# Mutating a nanobody against a HEAT repeat protein

The target was a HEAT repeat protein from Pseudomonadota, or possibly one domain of it: MIARGVPDELLYVPIVISMDPPDFQWSQAICISLASHPHVNVRGNAILGFGHLARTCRRIDAAAVVPLIAAALQDESAYVRGHADDAAGDLLHYLDVRVPGHES

The starting nanobody was: EVQLVESGGGLVQPGGSLTLSCAASGFSVSISVMAWYRQAPGKKRELVAGILPGVPPYYMDSVKGRFTISRDNAKNSVYLQMNSLRAEDTAVYYCARLNPDSPPVSEDYWSWGQGTLVTVSS

The site was mostly helical, with a hydrophobic surface formed by target Val13, Val16, Ile17, Trp26 and Ile30, and acidic residues including Glu9, Asp20 and Asp23. The nanobody engaged it through all three complementarity-determining regions (CDRs) and framework Leu47. All structures and outcomes here were predicted by computation, and none was measured in an experiment. Each candidate was made from the incumbent, the best design so far, and compared with it; mutations were carried forward only when a candidate replaced it.

1. I31L in CDR1 and V55P in CDR2 together left computed binding about the same. Leu31 lay against target Glu9, as isoleucine had. Pro55 traded valine's contacts with target Ala29 and Ile30 for one with Ser33, and binder Ser32 lost its hydrogen bond to Glu9. These contacts appeared open to some rearrangement.

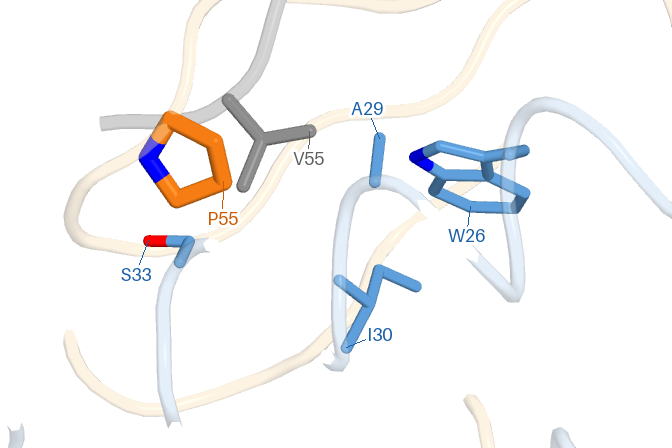
V55P is shown with target Trp26, Ala29, Ile30 and Ser33, with the old side chain gray, the new one orange and target residues blue. The close-ups each come from a single predicted structure, whose polar contacts are dashed; a bond that most other predictions lack is treated as absent in the text.

2. V55W sent computed binding sharply down. Valine had rested against target Ala29 and Ile30, whereas the tryptophan candidate could not be placed reliably on the target. The bulky indole was probably too large for this spot on the helix.

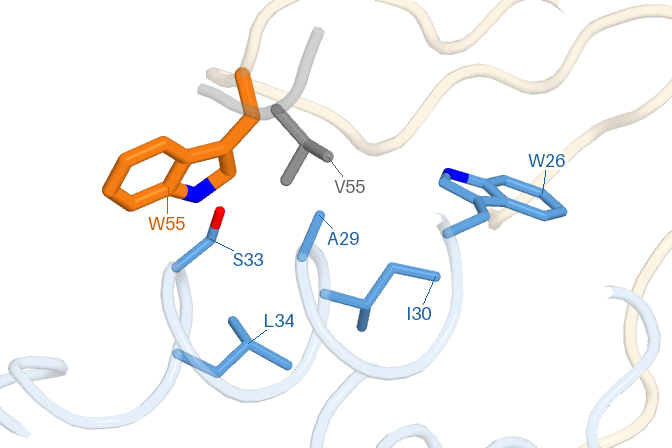
V55W is shown with target Ala29, Ile30, Ser33 and Leu34.

3. Y58K in CDR2 was predicted to be neutral. Lysine kept tyrosine's contacts with target Asp23 and Trp26 and added a salt bridge to Asp23, while binder Pro104 reached target Ile15. Charged groups must shed water to pair, a cost that may have cancelled the attraction.

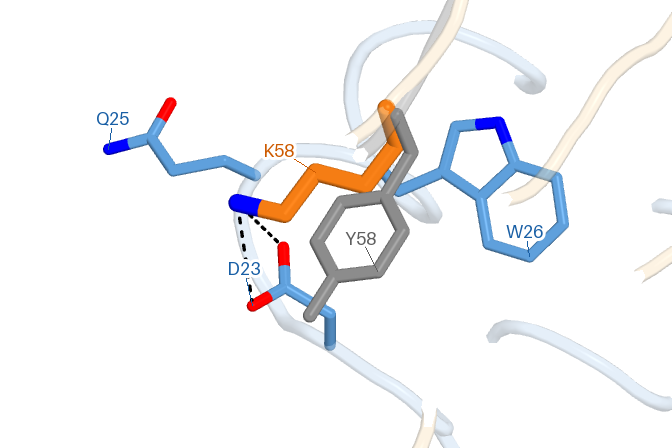
Y58K is shown with target Asp23, Gln25 and Trp26.

4. With G50V in CDR2 and L98F in CDR3, computed binding fell steeply. Gly50 had only grazed target Trp26, and Leu98 had nestled against target Val16 and Ile17. No dependable model of the new complex emerged. Both mutations added bulk, so either could have crowded the interface.

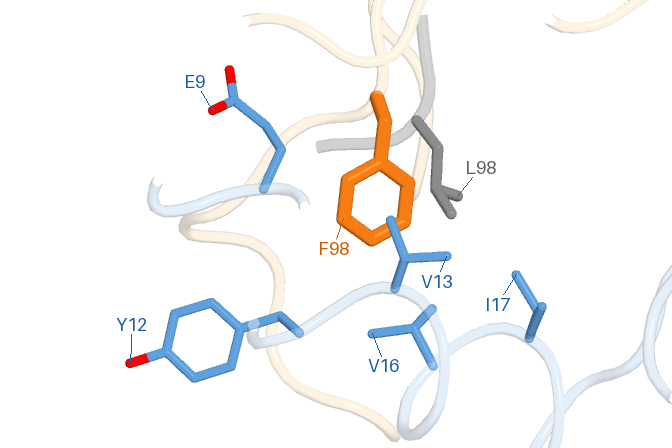
L98F is shown with target Tyr12, Val13, Val16 and Ile17.

5. L52I in CDR2 made little difference to computed binding. Isoleucine touched target Ile30 as leucine had, suggesting that different branching at the same size offered nothing extra. Binder Ser32 again lost its hydrogen bond to target Glu9 without an evident penalty.

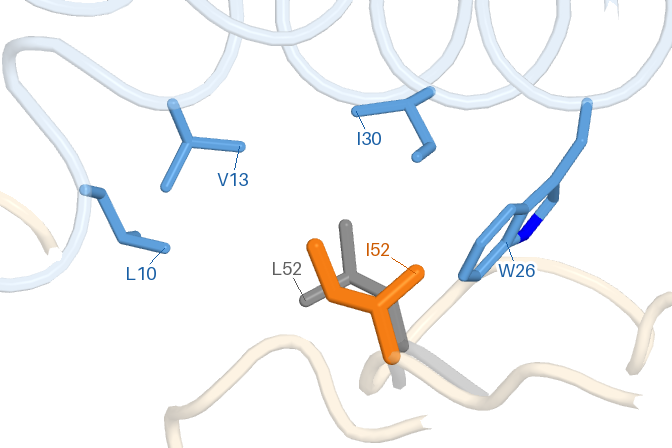
L52I is shown with target Leu10, Val13, Trp26 and Ile30.

6. Y58R was predicted to be deleterious. Arginine retained the contacts with target Asp23 and Trp26, reached Gln25 and formed a salt bridge with Asp23. The contacts did not explain the decline, particularly as lysine had made the same bridge harmlessly.

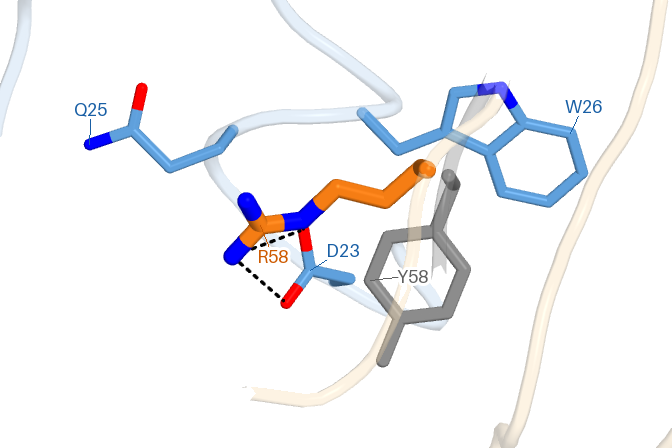
Y58R is shown with target Asp23, Gln25 and Trp26.

7. S32D in CDR1 and P53D in CDR2 left computed binding essentially level. Asp32 put a negative charge near target Glu9 in place of a hydrogen bond, and binder Arg97 lost its salt bridge to that glutamate. Position 53 had no consistent partner before or after. Polar pairing with Glu9 therefore seemed to contribute little.

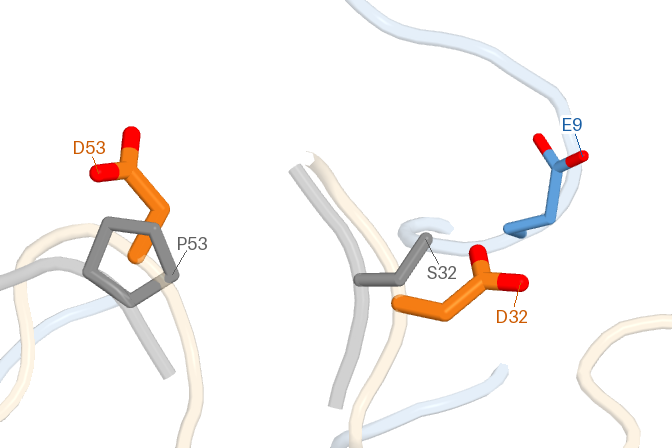
S32D and P53D are shown with target Glu9.

8. L52F drove computed binding up by a large margin, and this candidate became the incumbent. Where leucine had contacted target Ile30, phenylalanine spanned Leu10, Val13, Ile30 and Leu34. The larger ring probably filled a hydrophobic patch that leucine and isoleucine had left partly uncovered. Nearby, binder Ile31 gained target Pro7, binder Val33 shifted from target Val13 to Ile30, and binder Ser32 lost its hydrogen bond.

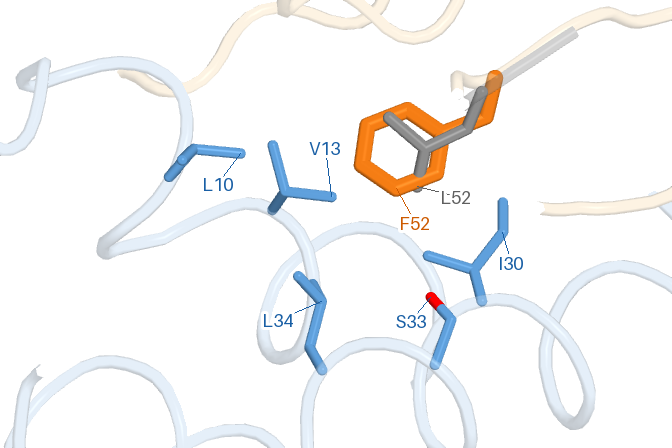
L52F is shown with target Leu10, Val13, Ile30 and Leu34.

9. V33I in CDR1 and N99I in CDR3 lowered computed binding. Ile33 kept valine's contacts with target Trp26 and Ile30 and added Val13 and Ile17, while position 99 only brushed target Val16 in either form. The added contacts did not account for the loss, and neither mutation could be blamed alone.

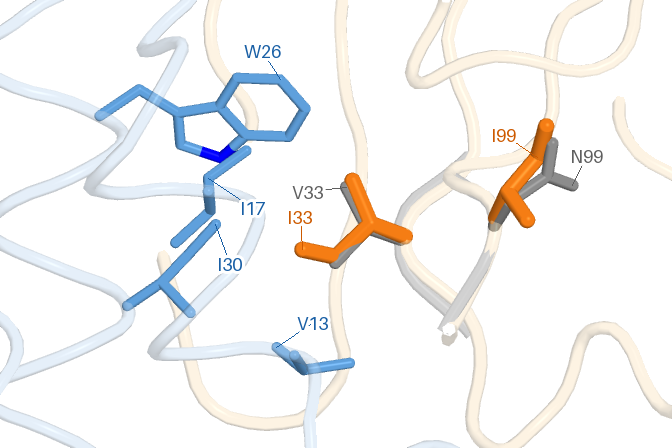
V33I and N99I are shown with target Val13, Ile17, Trp26 and Ile30.

10. After W110F in CDR3, computed binding went down. Tryptophan had leaned on target Pro22, which the smaller phenylalanine scarcely reached. Aromatic faces pair well with proline rings, and the broader indole was probably needed to cover the distance.

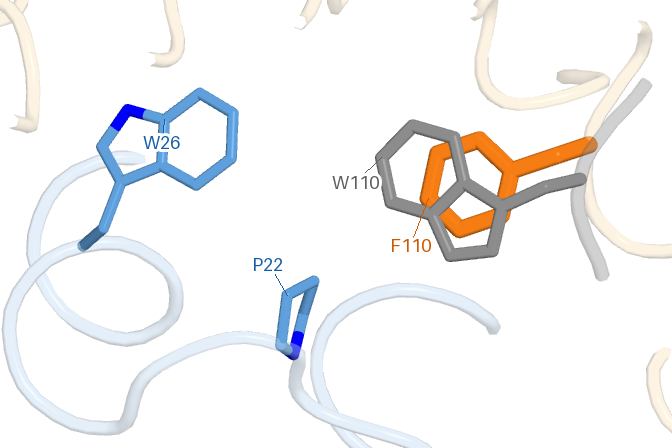
W110F is shown with target Pro22 and Trp26.

11. P100G and S102I, both in CDR3, were predicted to be beneficial and were carried forward. Pro100 had touched target Glu9; Gly100 instead formed a backbone-to-backbone hydrogen bond with target Tyr12. Position 102 remained at the fringe of Tyr12, but binder Pro103 and Pro104 settled against that tyrosine, and Pro104 also met target Val16. Binder Arg97 lost its salt bridge to Glu9. Glycine's flexibility may have let the loop reseat, although neither mutation was tried alone.

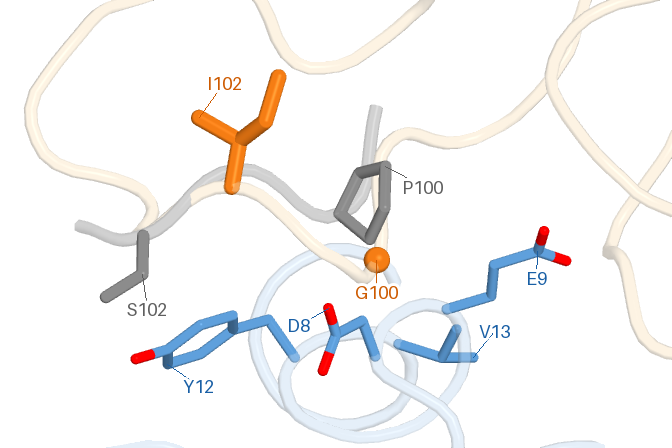
P100G and S102I are shown with target Asp8, Glu9, Tyr12 and Val13.

12. F52Q, combined with D101Y in CDR3, was predicted to be strongly deleterious. In the incumbent, Phe52 had covered target Leu10, Ile30 and Leu34, and Asp101 had touched target Asp8. The candidate's placement was too uncertain to assign contacts. A polar amide would suit that hydrophobic patch poorly, though Tyr101 may also have contributed.

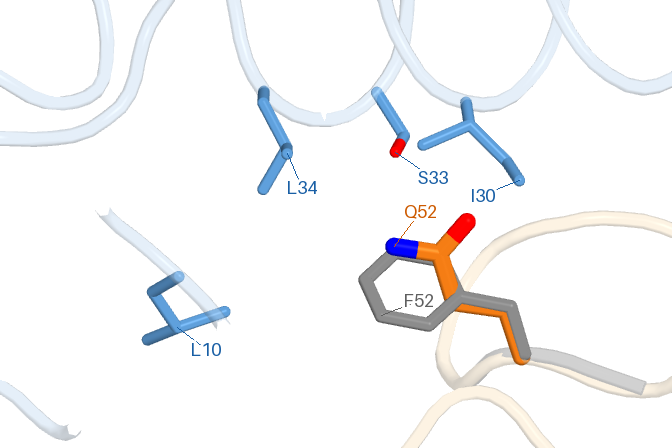
F52Q is shown with target Leu10, Ile30, Ser33 and Leu34.

13. Pairing F52M with Y109I in CDR3 caused a large drop in computed binding. The mutations removed the Phe52 ring and a tyrosine that had contacted target Val16 and Asp20, and no trustworthy bound arrangement was found. Flexible methionine may have been a poor substitute for a flat ring, but its effect could not be separated from that of Ile109.

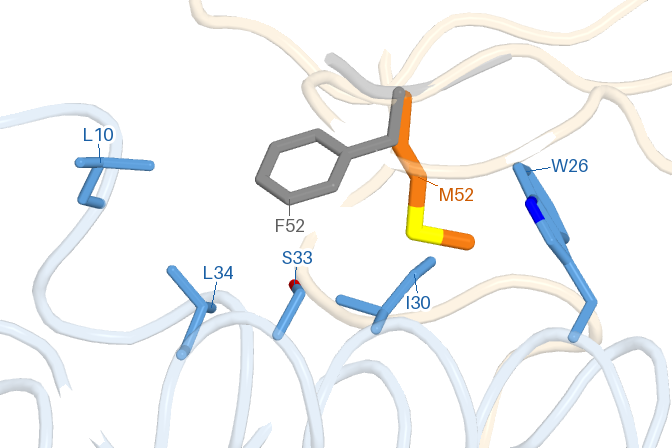
F52M, laid onto the earlier design's pose, is shown with target Leu10, Trp26, Ile30 and Leu34.

14. P53E and Y109N raised computed binding, giving a new incumbent. Glu53 lightly touched target Ser33, where proline had lacked a regular partner. Asn109 kept target Val16 but gave up Asp20. Binder Pro104 exchanged target Tyr12 for Ile15, and binder Trp110 gained target Trp26. The benefit may have come from this repacking, with each mutation's share unknown, but position 109 evidently did not require a ring.

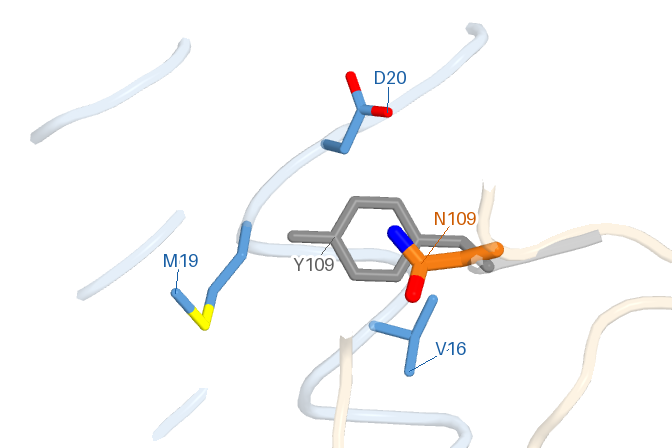
Y109N is shown with target Val16, Met19 and Asp20.

15. With Y58L and L98F, computed binding went far down. Leu58 still contacted target Asp23 and Trp26, while Phe98 kept target Val13 and Val16 but lost Ile17. Framework Leu47 came away from target Pro22 and Trp26. Both candidates containing L98F thus fared badly, suggesting that the ring fitted poorly, although each carried another mutation.

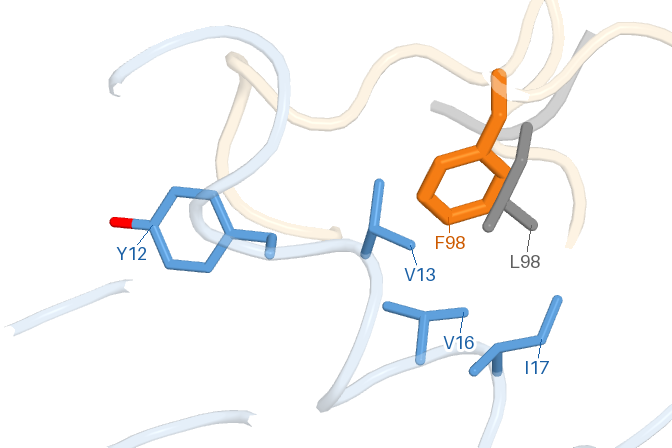
L98F is shown with target Tyr12, Val13, Val16 and Ile17.

16. G50H and I102T were predicted to be highly deleterious. His50 pressed against target Pro22 and Trp26, where glycine had hardly touched Trp26, and Thr102 stayed marginal to target Tyr12. Binder Gly100 gained a backbone hydrogen bond to target Leu11, and binder Pro104 regained Tyr12. However, binder Val33, Leu47 and Leu98 lost target Ile30, Trp26 and Ile17, respectively. Bulk at position 50 may have wedged the surfaces apart, consistent with the G50V candidate, though neither case isolated it.

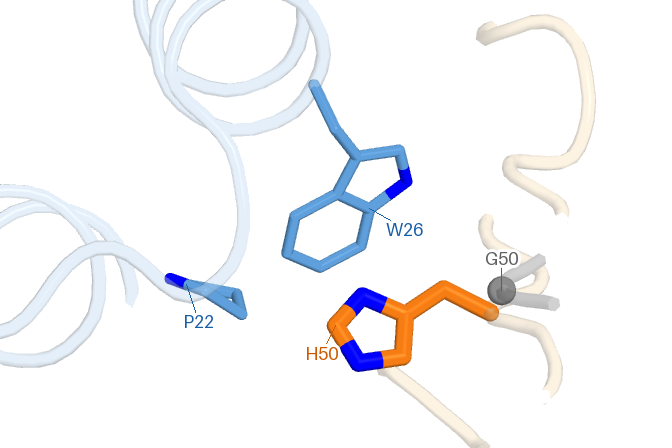
G50H is shown with target Pro22 and Trp26.

Candidate 14 was the best overall, carrying L52F, P53E, P100G, S102I and Y109N. Its computed binding was far above that of the starting nanobody, and its interface was modelled with confidence. Its sequence was: EVQLVESGGGLVQPGGSLTLSCAASGFSVSISVMAWYRQAPGKKRELVAGIFEGVPPYYMDSVKGRFTISRDNAKNSVYLQMNSLRAEDTAVYYCARLNGDIPPVSEDNWSWGQGTLVTVSS

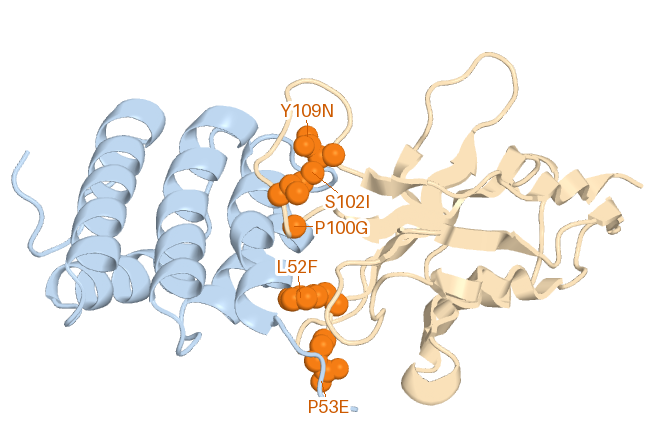
The whole final complex is shown with the target pale blue, the binder pale orange and the side chains that differ from the start as orange spheres.

For this target, the predictions favored closely fitted hydrophobic coverage. The clearest preference was for phenylalanine at binder position 52, over target Leu10, Ile30 and Leu34. Around target Trp26 and Ile30, the interface rested on aliphatic Val33, Leu47 and Val55 and aromatic Tyr58 and Trp110, with lysine tolerated at 58. Binder Leu98 covered target Val13, Val16 and Ile17. The favored CDR3 also offered a backbone hydrogen bond from Gly100 to target Tyr12, and laid Pro103, Pro104 and Asn109 along target Tyr12, Ile15 and Val16.

The predictions disfavored tryptophan at binder position 55, arginine at 58 and a smaller ring at 110. Less certainly, because the mutations came in pairs, they argued against enlarging positions 33, 50 or 98 and against replacing Phe52. Salt bridges to target Asp23 brought no predicted gain, and polar pairing with Glu9 appeared dispensable, so shape seemed to matter more here than matching the target's charges.